The target was peptidase inhibitor I78 from Sphingomonas.

Target sequence, possibly a single domain of the protein: MKLILISAAMLTATGCTSMPPATPPTGPCRVDDAMRRRFIGTDFKLTMRDDIQYDSNARTARVLRPDDAATMDIQPDRLNILLDDGGKVNDLRCG

Starting minibinder sequence: SKTMNIYKNIKKKLRKFFDERPYFKKEKEEVDEDLDEVEKLMKENPELELIIAIQAVTQFILFIQKIAKKMPAPSIRKMLAILQAAHQQLLALQ

Backbone model:
Amino acid sequence: MKLILISAAMLTATGCTSMPPATPPTGPCRVDDAMRRRFIGTDFKLTMRDDIQYDSNARTARVLRPDDAATMDIQPDRLNILLDDGGKVNDLRCG
Amino acid sequence: SKTMNIYKNIKKKLRKFFDERPYFKKEKEEVDEDLDEVEKLMKENPELELIIAIQAVTQFILFIQKIAKKMPAPSIRKMLAILQAAHQQLLALQ
């Protein structure tokens, strides 16, 4: 069913109620199968970085291209967004 | 009209939001036809134009809030704020 357009439910909803600000992620970074299915294979745009980071609960995120030298350190609160040569998301990994 | 201009701006911004986020493709498909249908209804019913726009923006707010519950991200909150501001602008025209 498409979005219901006409509804009598303009009830007591105060149209000015804002959602609270998004709580910054606290870590640790987690990537599950649902996240992998959602993001892998999509064309990466910079506007997506925060979306993916928040979904993973990571405190930071980095984008890695095939030619990038990844540091040897492991940061459990960091999301790695790995891109393929065509700029599509190839993998998501914590570390 | 002011009402139509506010609505057309919202339609453009919602389309841009979904076009930039392929992971919301299913959600885009749920709403995309409604964006044009609301504009058509407003044109066909000029005496109800403002009421239709207010009701439509309210439904889009609820729809975006549903997405925010699945994936609370800064981009979604920004889109929600844009819709809420448009809602207030429309209410001020009543």
């Amino acid at each position: 069913m498409k979005l219901i357009l006409i509804s009598a439910a303009m009830l007591t909803a105060t149209g000015c109620t804002s959602m609270p600000p998004a709580t910054p992620p606290t870590g640790p970074c987690r990537v599950d199968d649902a996240m992998r299915r959602r993001f892998i294979g999509t064309d990466f745009k910079l506007t997506m970085r925060d979306d993916i980071q928040y979904d993973s609960n990571a405190r930071t995120a980095r984008v890695l291209r095939p030619d990038d030298a990844a540091t040897m350190d492991i940061q459990p609160d960091r999301l790695n967004i790995l891109l393929d040569d065509g700029g599509k998301v190839n993998d998501l990994r914590c570390g | 009209s002011k009402t139509m201009n506010i609505y057309k701006n919202i339609k453009k911004k919602l389309r841009k939001f979904f076009d930039e986020r392929p992971y919301f493709k299913k959600e885009k498909e749920e709403v995309d036809e409604d964006l044009d249908e609301v504009e058509k209804l407003m044109k066909e019913n000029p005496e109800l134009e403002l009421i239709i726009a207010i009701q439509a923006v309210t439904q889009f707010i609820l729809f975006i809030q549903k997405i925010a519950k699945k994936m609370p991200a800064p981009s979604i909150r920004k889109m929600l704020a844009i819709l809420q501001a448009a809602h207030q602008q429309l209410l001020a025209l009543q």

All structures and binding effects here were computed, not measured, and could be mistaken.

## Step 1: Phe60

Within the binder, changing phenylalanine 60 to tyrosine did not appreciably alter predicted affinity for the target. The starting design could not be placed on the target with confidence, and the same held after this change added a hydroxyl to a ring in helix 3. With no reliable contacts to compare, the step said little about the site. The starting design remained the parent sequence.

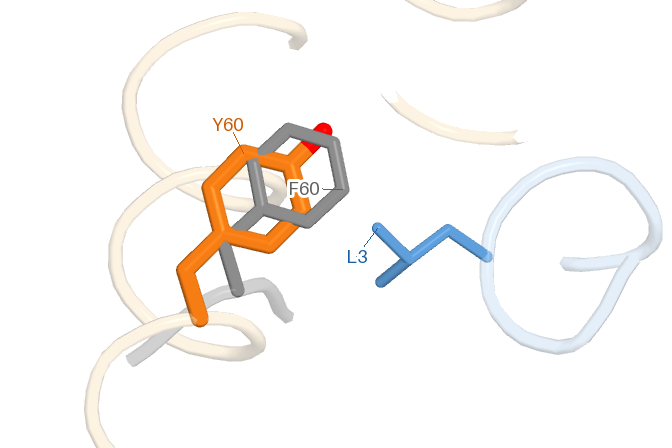
Binder phenylalanine 60 to tyrosine, with the old side chain in gray, the new one in orange and target Leu3 in blue. Only one of the repeated predictions is pictured each time, with dashes for its possible hydrogen bonds; the text goes by what most predictions agree on, which may be fewer bonds.

## Step 2: Glu33

Glutamate 33 to histidine probably improved binding, according to the prediction. The binder now took up a defined position on the target, although His33, in helix 2, made no consistent contact with it. Removing a negative charge may have affected the binder's helices or its overall electrostatics, but the contacts did not explain the gain. His33 was carried forward in the new parent sequence.

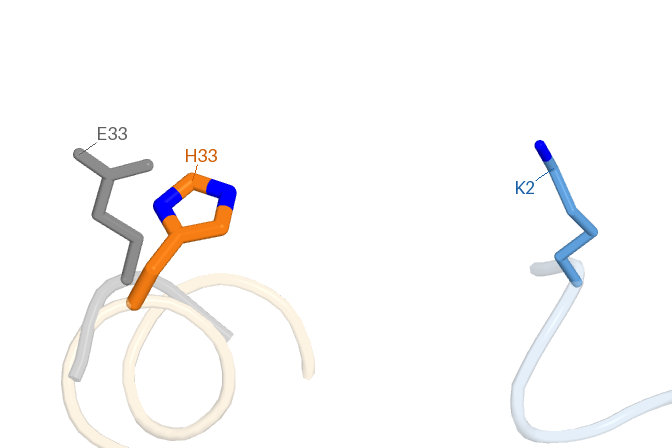
Binder glutamate 33 to histidine, shown with target Lys2.

## Step 3: Tyr23

Computed for tyrosine 23 to arginine: much weaker binding to the target. In the parent sequence, Tyr23 sat in the loop after helix 1 and lay against target Arg38, Phe39, Met48 and Asp51. Its side chain hydrogen-bonded to Asp51, and its backbone to Arg38. With arginine there, the binder no longer had a reliable placement.

Arginine could in principle pair with Asp51, but it would also bring a positive charge near target Arg38 and remove the ring that met Phe39 and Met48. The site appeared to suit an aromatic ring with a polar tip. Tyr23 was kept.

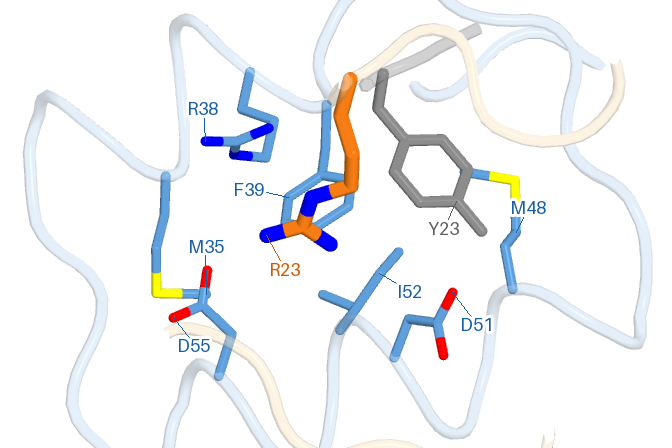
Binder tyrosine 23 to arginine, with the variant laid onto the earlier design's pose among target residues including Arg38, Phe39, Met48 and Asp51.

## Step 4: Gln55

The change of glutamine 55 to alanine seemed to hurt predicted binding. Gln55, in helix 3, had only grazed target Ile4, yet trimming it to a methyl group left the arrangement of the complex uncertain. So faint a contact did not readily account for the loss, and an effect within the binder remained possible. The change was dropped.

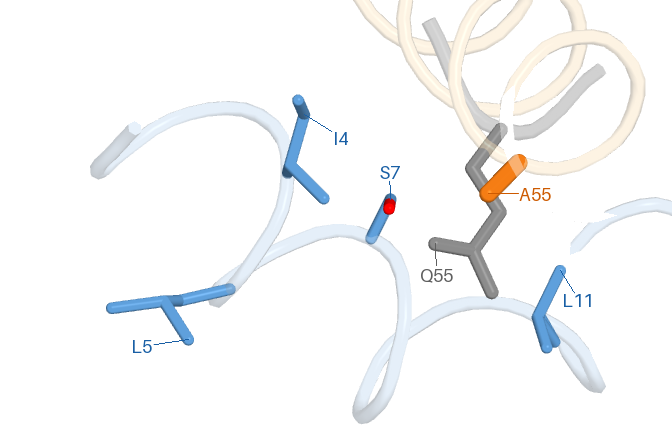
Binder glutamine 55 to alanine, shown with target Ile4, Leu5, Ser7 and Leu11.

## Step 5: Pro72

Proline 72 to threonine had essentially no effect on modelled binding. Pro72, in the loop before helix 4, had rested against target Pro20 and Tyr54. In the variant the binder shifted, and the backbone of Thr72 hydrogen-bonded to target Asp55, including to its backbone. Unlike proline, threonine has a backbone NH available for such bonding.

Binder Met71 gained contact with target Phe39, while binder Leu41 left target Met1 and binder Ala73 left target Tyr54. The gains and losses may have offset each other. The parent sequence stayed as it was.

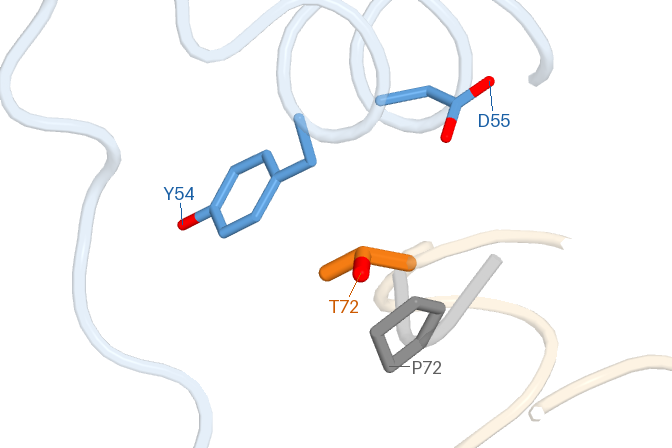
Binder proline 72 to threonine, with the old binder laid onto the new pose beside target Tyr54 and Asp55.

## Step 6: Ala73

Within the binder, changing alanine 73 to phenylalanine greatly increased predicted affinity for the target. Ala73, in the same loop, had touched target Asp50, Asp51 and Tyr54. The binder settled into a different position, with Phe73 against target Arg38, Phe39, Asp51 and Asp55. The ring plausibly covered a surface that a methyl group could not, formed by Phe39 and the carbon portions of the charged side chains around it.

The other loop and its neighbors rearranged their contacts too. Binder Glu20 hydrogen-bonded to target Thr47, binder Arg21 bonded to that residue's backbone, and binder Pro22 met target Thr42. Meanwhile target Arg38 lost its hydrogen bond to the binder's Tyr23 backbone, its packing with binder Phe24 and its salt bridge with binder Glu27. The benefit may therefore have reflected the whole repositioning as well as the ring. Phe73 joined His33 in the parent sequence.

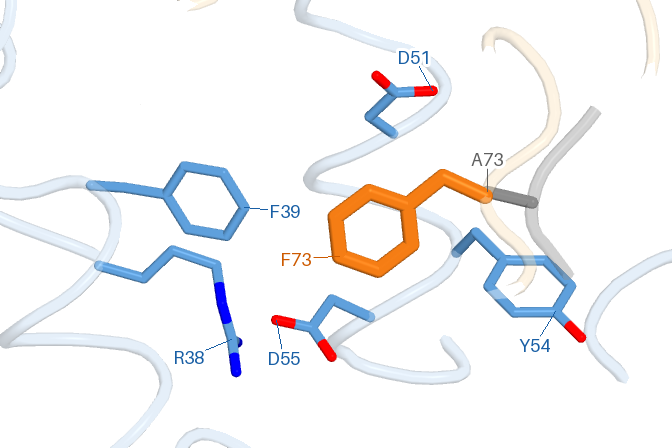
Binder alanine 73 to phenylalanine, with the old binder laid onto the new pose beside target Arg38, Phe39, Asp51, Tyr54 and Asp55.

## Step 7: Tyr23

Tyrosine 23 to arginine, now made alongside Phe73, probably impaired binding severely, judging by the model. Binder Tyr23 had kept its packing against target Arg38, Phe39, Met48 and Asp51, along with its hydrogen bond to Asp51. The arginine variant again gave no dependable complex. Phe73 shared much of this patch but apparently could not stand in for the tyrosine, which was retained.

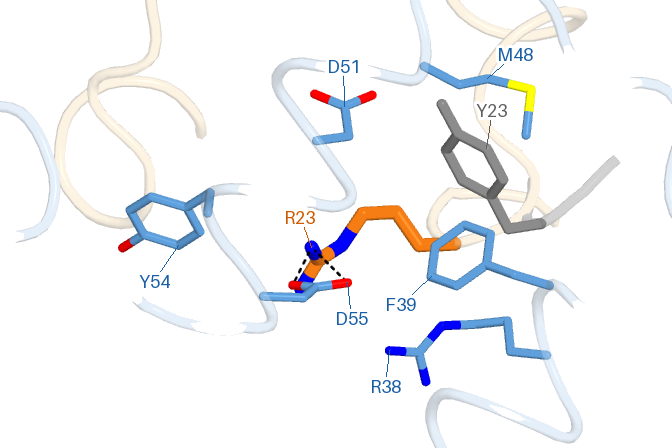
Binder tyrosine 23 to arginine, shown with target Arg38, Phe39, Met48, Asp51, Tyr54 and Asp55.

## Step 8: Phe73

For phenylalanine 73 to tryptophan, the computation gave weaker binding to the target. The larger loop residue still touched target Phe39, Asp51 and Asp55, but exchanged Arg38 for Tyr54. Binder Pro74 moved from target Asp50 to Ala22, and the hydrogen bonds from binder Glu20 and Arg21 to target Thr47 disappeared. The site seemed to accept the bulkier ring only at some cost to the fit elsewhere. The parent sequence kept Phe73.

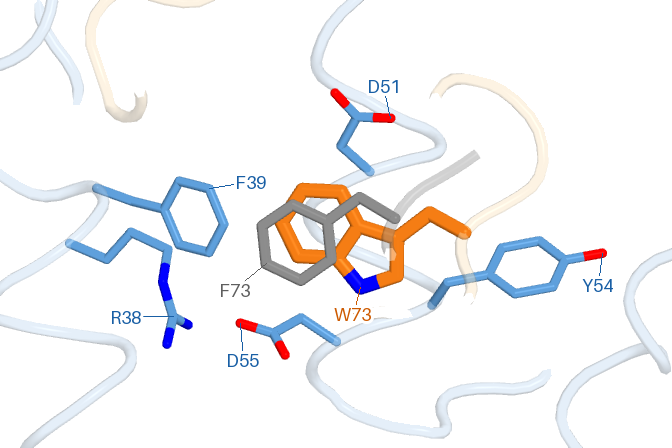
Binder phenylalanine 73 to tryptophan, shown with target Arg38, Phe39, Asp51, Tyr54 and Asp55.

## Step 9: Ile54

The change of isoleucine 54 to methionine seemed to do nothing to predicted binding. Neither side chain at this helix 3 position engaged the target consistently. A neutral result was reasonable for an exchange of similarly sized hydrophobic residues outside the main contact area. The change was not carried forward.

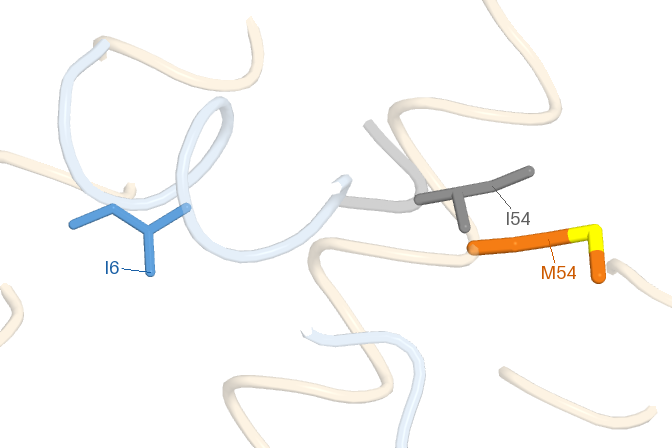
Binder isoleucine 54 to methionine, shown with target Ile6.

## Step 10: Pro74

Proline 74 to methionine was predicted to be strongly unfavorable for binding. Pro74, at the start of helix 4, had sat against target Asp50, Asp51 and Tyr54, whereas the methionine variant could not be positioned reliably. Proline restricts the backbone and often suits the first turn of a helix. It may have both supplied a compact contact surface and held the neighboring Phe73 in place, roles that a long, flexible side chain would fill poorly. Pro74 stayed.

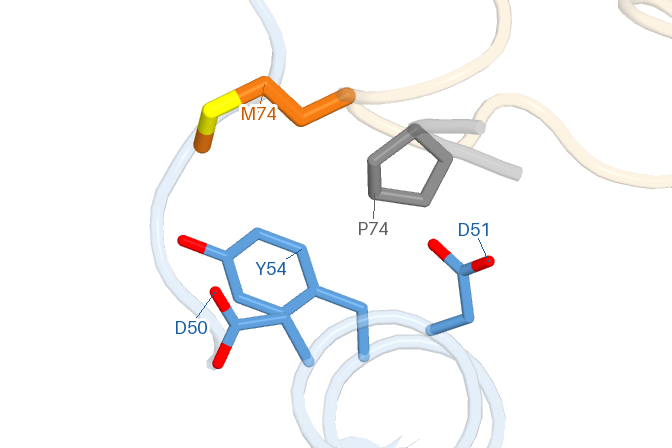
Binder proline 74 to methionine, shown with target Asp50, Asp51 and Tyr54.

## Step 11: Phe73

Within the binder, changing phenylalanine 73 to leucine sharply decreased computed affinity for the target. Leu73 still touched target Asp51 and Asp55 but no longer reached Arg38 or Phe39, and binder Arg21 lost its hydrogen bond to the target's Thr47 backbone. Hydrophobicity alone appeared insufficient at this loop position. Like the original alanine, leucine missed Phe39, which both phenylalanine and tryptophan had reached. The change was discarded.

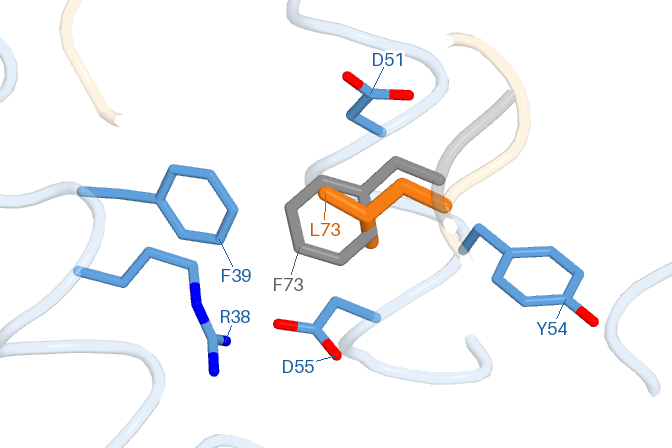
Binder phenylalanine 73 to leucine, shown with target Arg38, Phe39, Asp51, Tyr54 and Asp55.

## Step 12: Ala68

Alanine 68 to aspartate probably made no difference to binding, as modelled. Ala68, in helix 3, had lain against target Met19, and aspartate only brushed it. A charged group is a poor partner for methionine, so the absence of a clear penalty suggested that this contact contributed little. The parent sequence was unchanged.

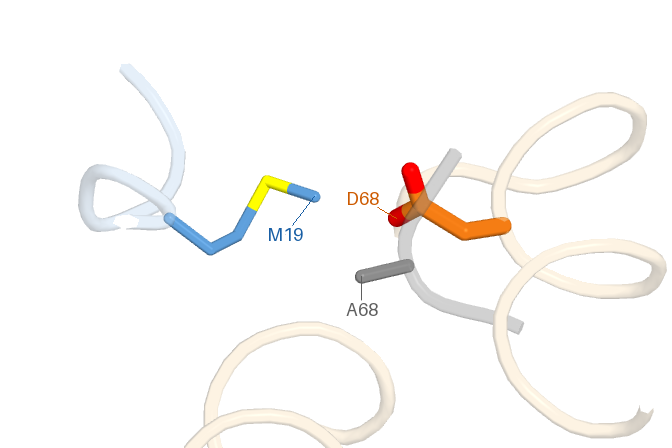
Binder alanine 68 to aspartate, shown with target Met19.

## Step 13: Phe73

Computed for phenylalanine 73 to histidine: far weaker binding to the target. Phe73 had fitted against target Arg38, Phe39, Asp51 and Asp55, but histidine yielded no trustworthy placement. Histidine is aromatic, yet smaller and more polar, and any attraction to the nearby aspartates evidently did not compensate. Together with alanine, leucine and tryptophan, it pointed to a preference for a flat, nonpolar ring of about phenylalanine's size. Phe73 was retained.

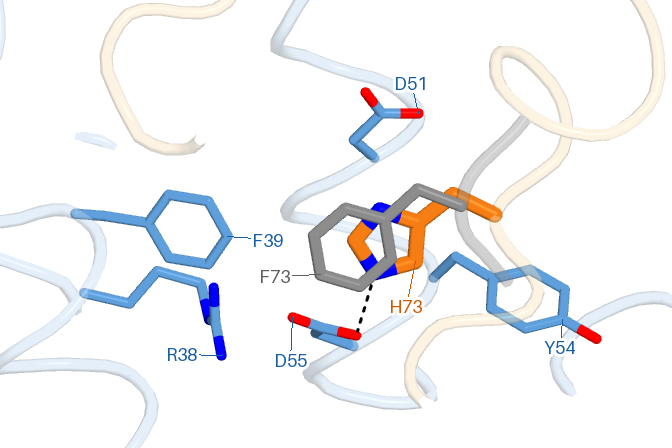
Binder phenylalanine 73 to histidine, shown with target Arg38, Phe39, Asp51, Tyr54 and Asp55.

## Step 14: Glu37

The change of glutamate 37 to aspartate seemed to leave predicted binding where it was. It shortened a helix 2 side chain while preserving its charge, and neither version held a lasting contact with the target. Elsewhere, binder Glu20 came to rest against target Lys45, with no evident benefit. The parent sequence kept Glu37.

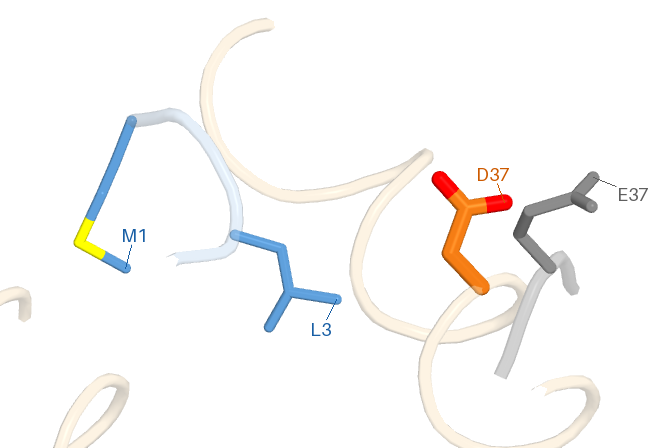
Binder glutamate 37 to aspartate, shown with target Met1 and Leu3.

## Step 15: Val38

Valine 38 to tryptophan had no clear effect on computed binding. Val38, in helix 2, had touched target Leu3, while the much larger tryptophan found no regular partner on the target. The hydrogen bond from binder Glu20 to target Thr47 was also lost. Neither interaction therefore appeared essential, and the change was not adopted.

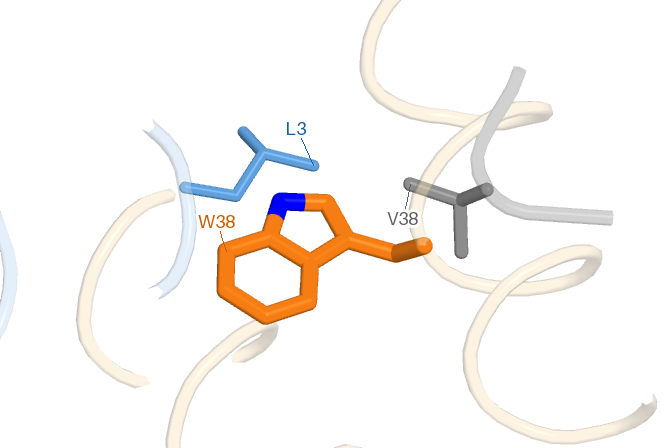
Binder valine 38 to tryptophan, shown with target Leu3.

## Step 16: Phe24

Phenylalanine 24 to leucine probably improved binding, by the model's estimate. This loop residue, next to Tyr23, had lost its contact with target Arg38 in step 6, and leucine likewise made no persistent contact with the target.

The differences lay just before it in the chain. The backbones of binder Asp19 and Glu20 gained hydrogen bonds to target Lys45 and Thr47, respectively, while the earlier bonds from the binder's Glu20 and Arg21 side chains to Thr47 were lost. Binder Pro22 moved from target Thr42 to Asp43. The smaller residue may have let the loop settle more favorably, which would make the benefit indirect. Leu24 entered the parent sequence.

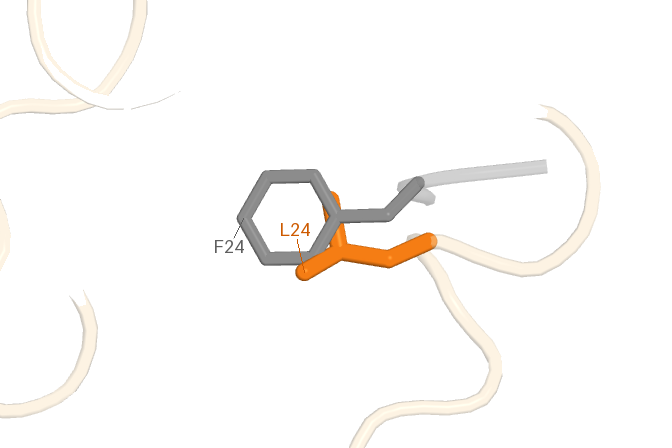
Binder phenylalanine 24 to leucine, with no target residue near enough to be drawn.

## Step 17: Lys78

For lysine 78 to glutamate, the computation gave essentially unaltered binding to the target. The change reversed a charge in helix 4, but neither residue made a stable contact across the interface, which probably explained the tolerance. The parent sequence kept Lys78.

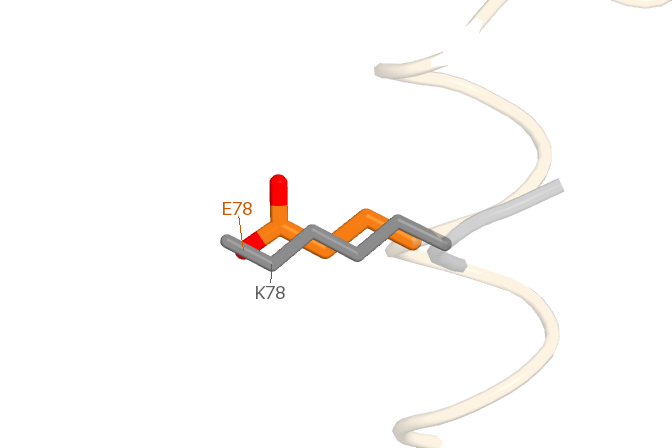
Binder lysine 78 to glutamate, with no target residue close enough to appear.

## The resulting design

The best design was the one from step 16, combining glutamate 33 to histidine, alanine 73 to phenylalanine and phenylalanine 24 to leucine. Its predicted binding was far better than that of the starting design, and its interface was modelled with confidence.

Final sequence: SKTMNIYKNIKKKLRKFFDERPYLKKEKEEVDHDLDEVEKLMKENPELELIIAIQAVTQFILFIQKIAKKMPFPSIRKMLAILQAAHQQLLALQ

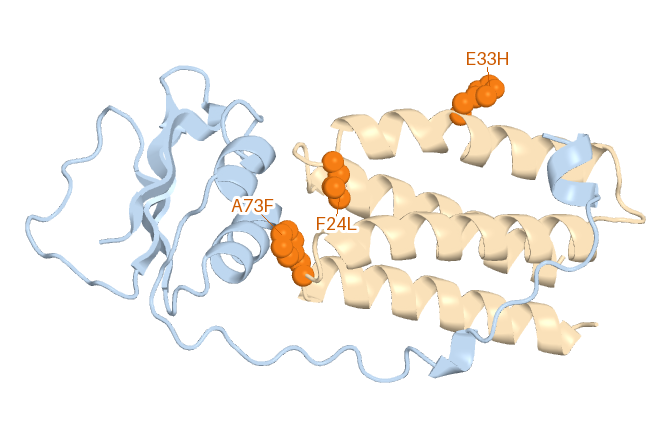
The whole final complex, with the target in pale blue, the binder in pale orange and the side chains that differ from the start as orange spheres.

## What the predictions favored

The predictions favored a binder that brought aromatic rings from two loops onto the target surface around Phe39 and Asp51. In the final complex, binder Tyr23 lay against target Arg38, Phe39, Thr42, Met48 and Asp51, and hydrogen-bonded to Asp51. Binder Phe73 met target Phe39, Asp51, Tyr54 and Asp55, with binder Pro74 beside it against target Ala22 and Tyr54.

Polar contacts surrounded this core. Target Asp51 also formed a salt bridge with binder Arg21 and a hydrogen bond with binder Ser75, while the binder's backbone at Asp19 and Glu20 bonded to target Lys45 and Thr47. Further packing came from binder Pro22 on target Asp43, Lys45 and Met48, binder Met71 on target Arg38, and binder Asp34 on target Met1. These binder positions were never varied, so their side-chain preferences remained untested.

Among the residues tried, the predictions favored a hydrogen-bonding aromatic at binder position 23 (tyrosine), a medium-sized nonpolar ring at 73 (phenylalanine) and a compact, rigid residue at 74 (proline). They also favored Leu24, His33 and keeping Gln55, for reasons that direct contacts did not reveal. Changes at 37, 38, 54, 60, 68, 72 and 78 offered no predicted gain. The choices to avoid were alanine at 55 and tryptophan at 73 and, above all, arginine at 23, methionine at 74, and a smaller or more polar side chain at 73.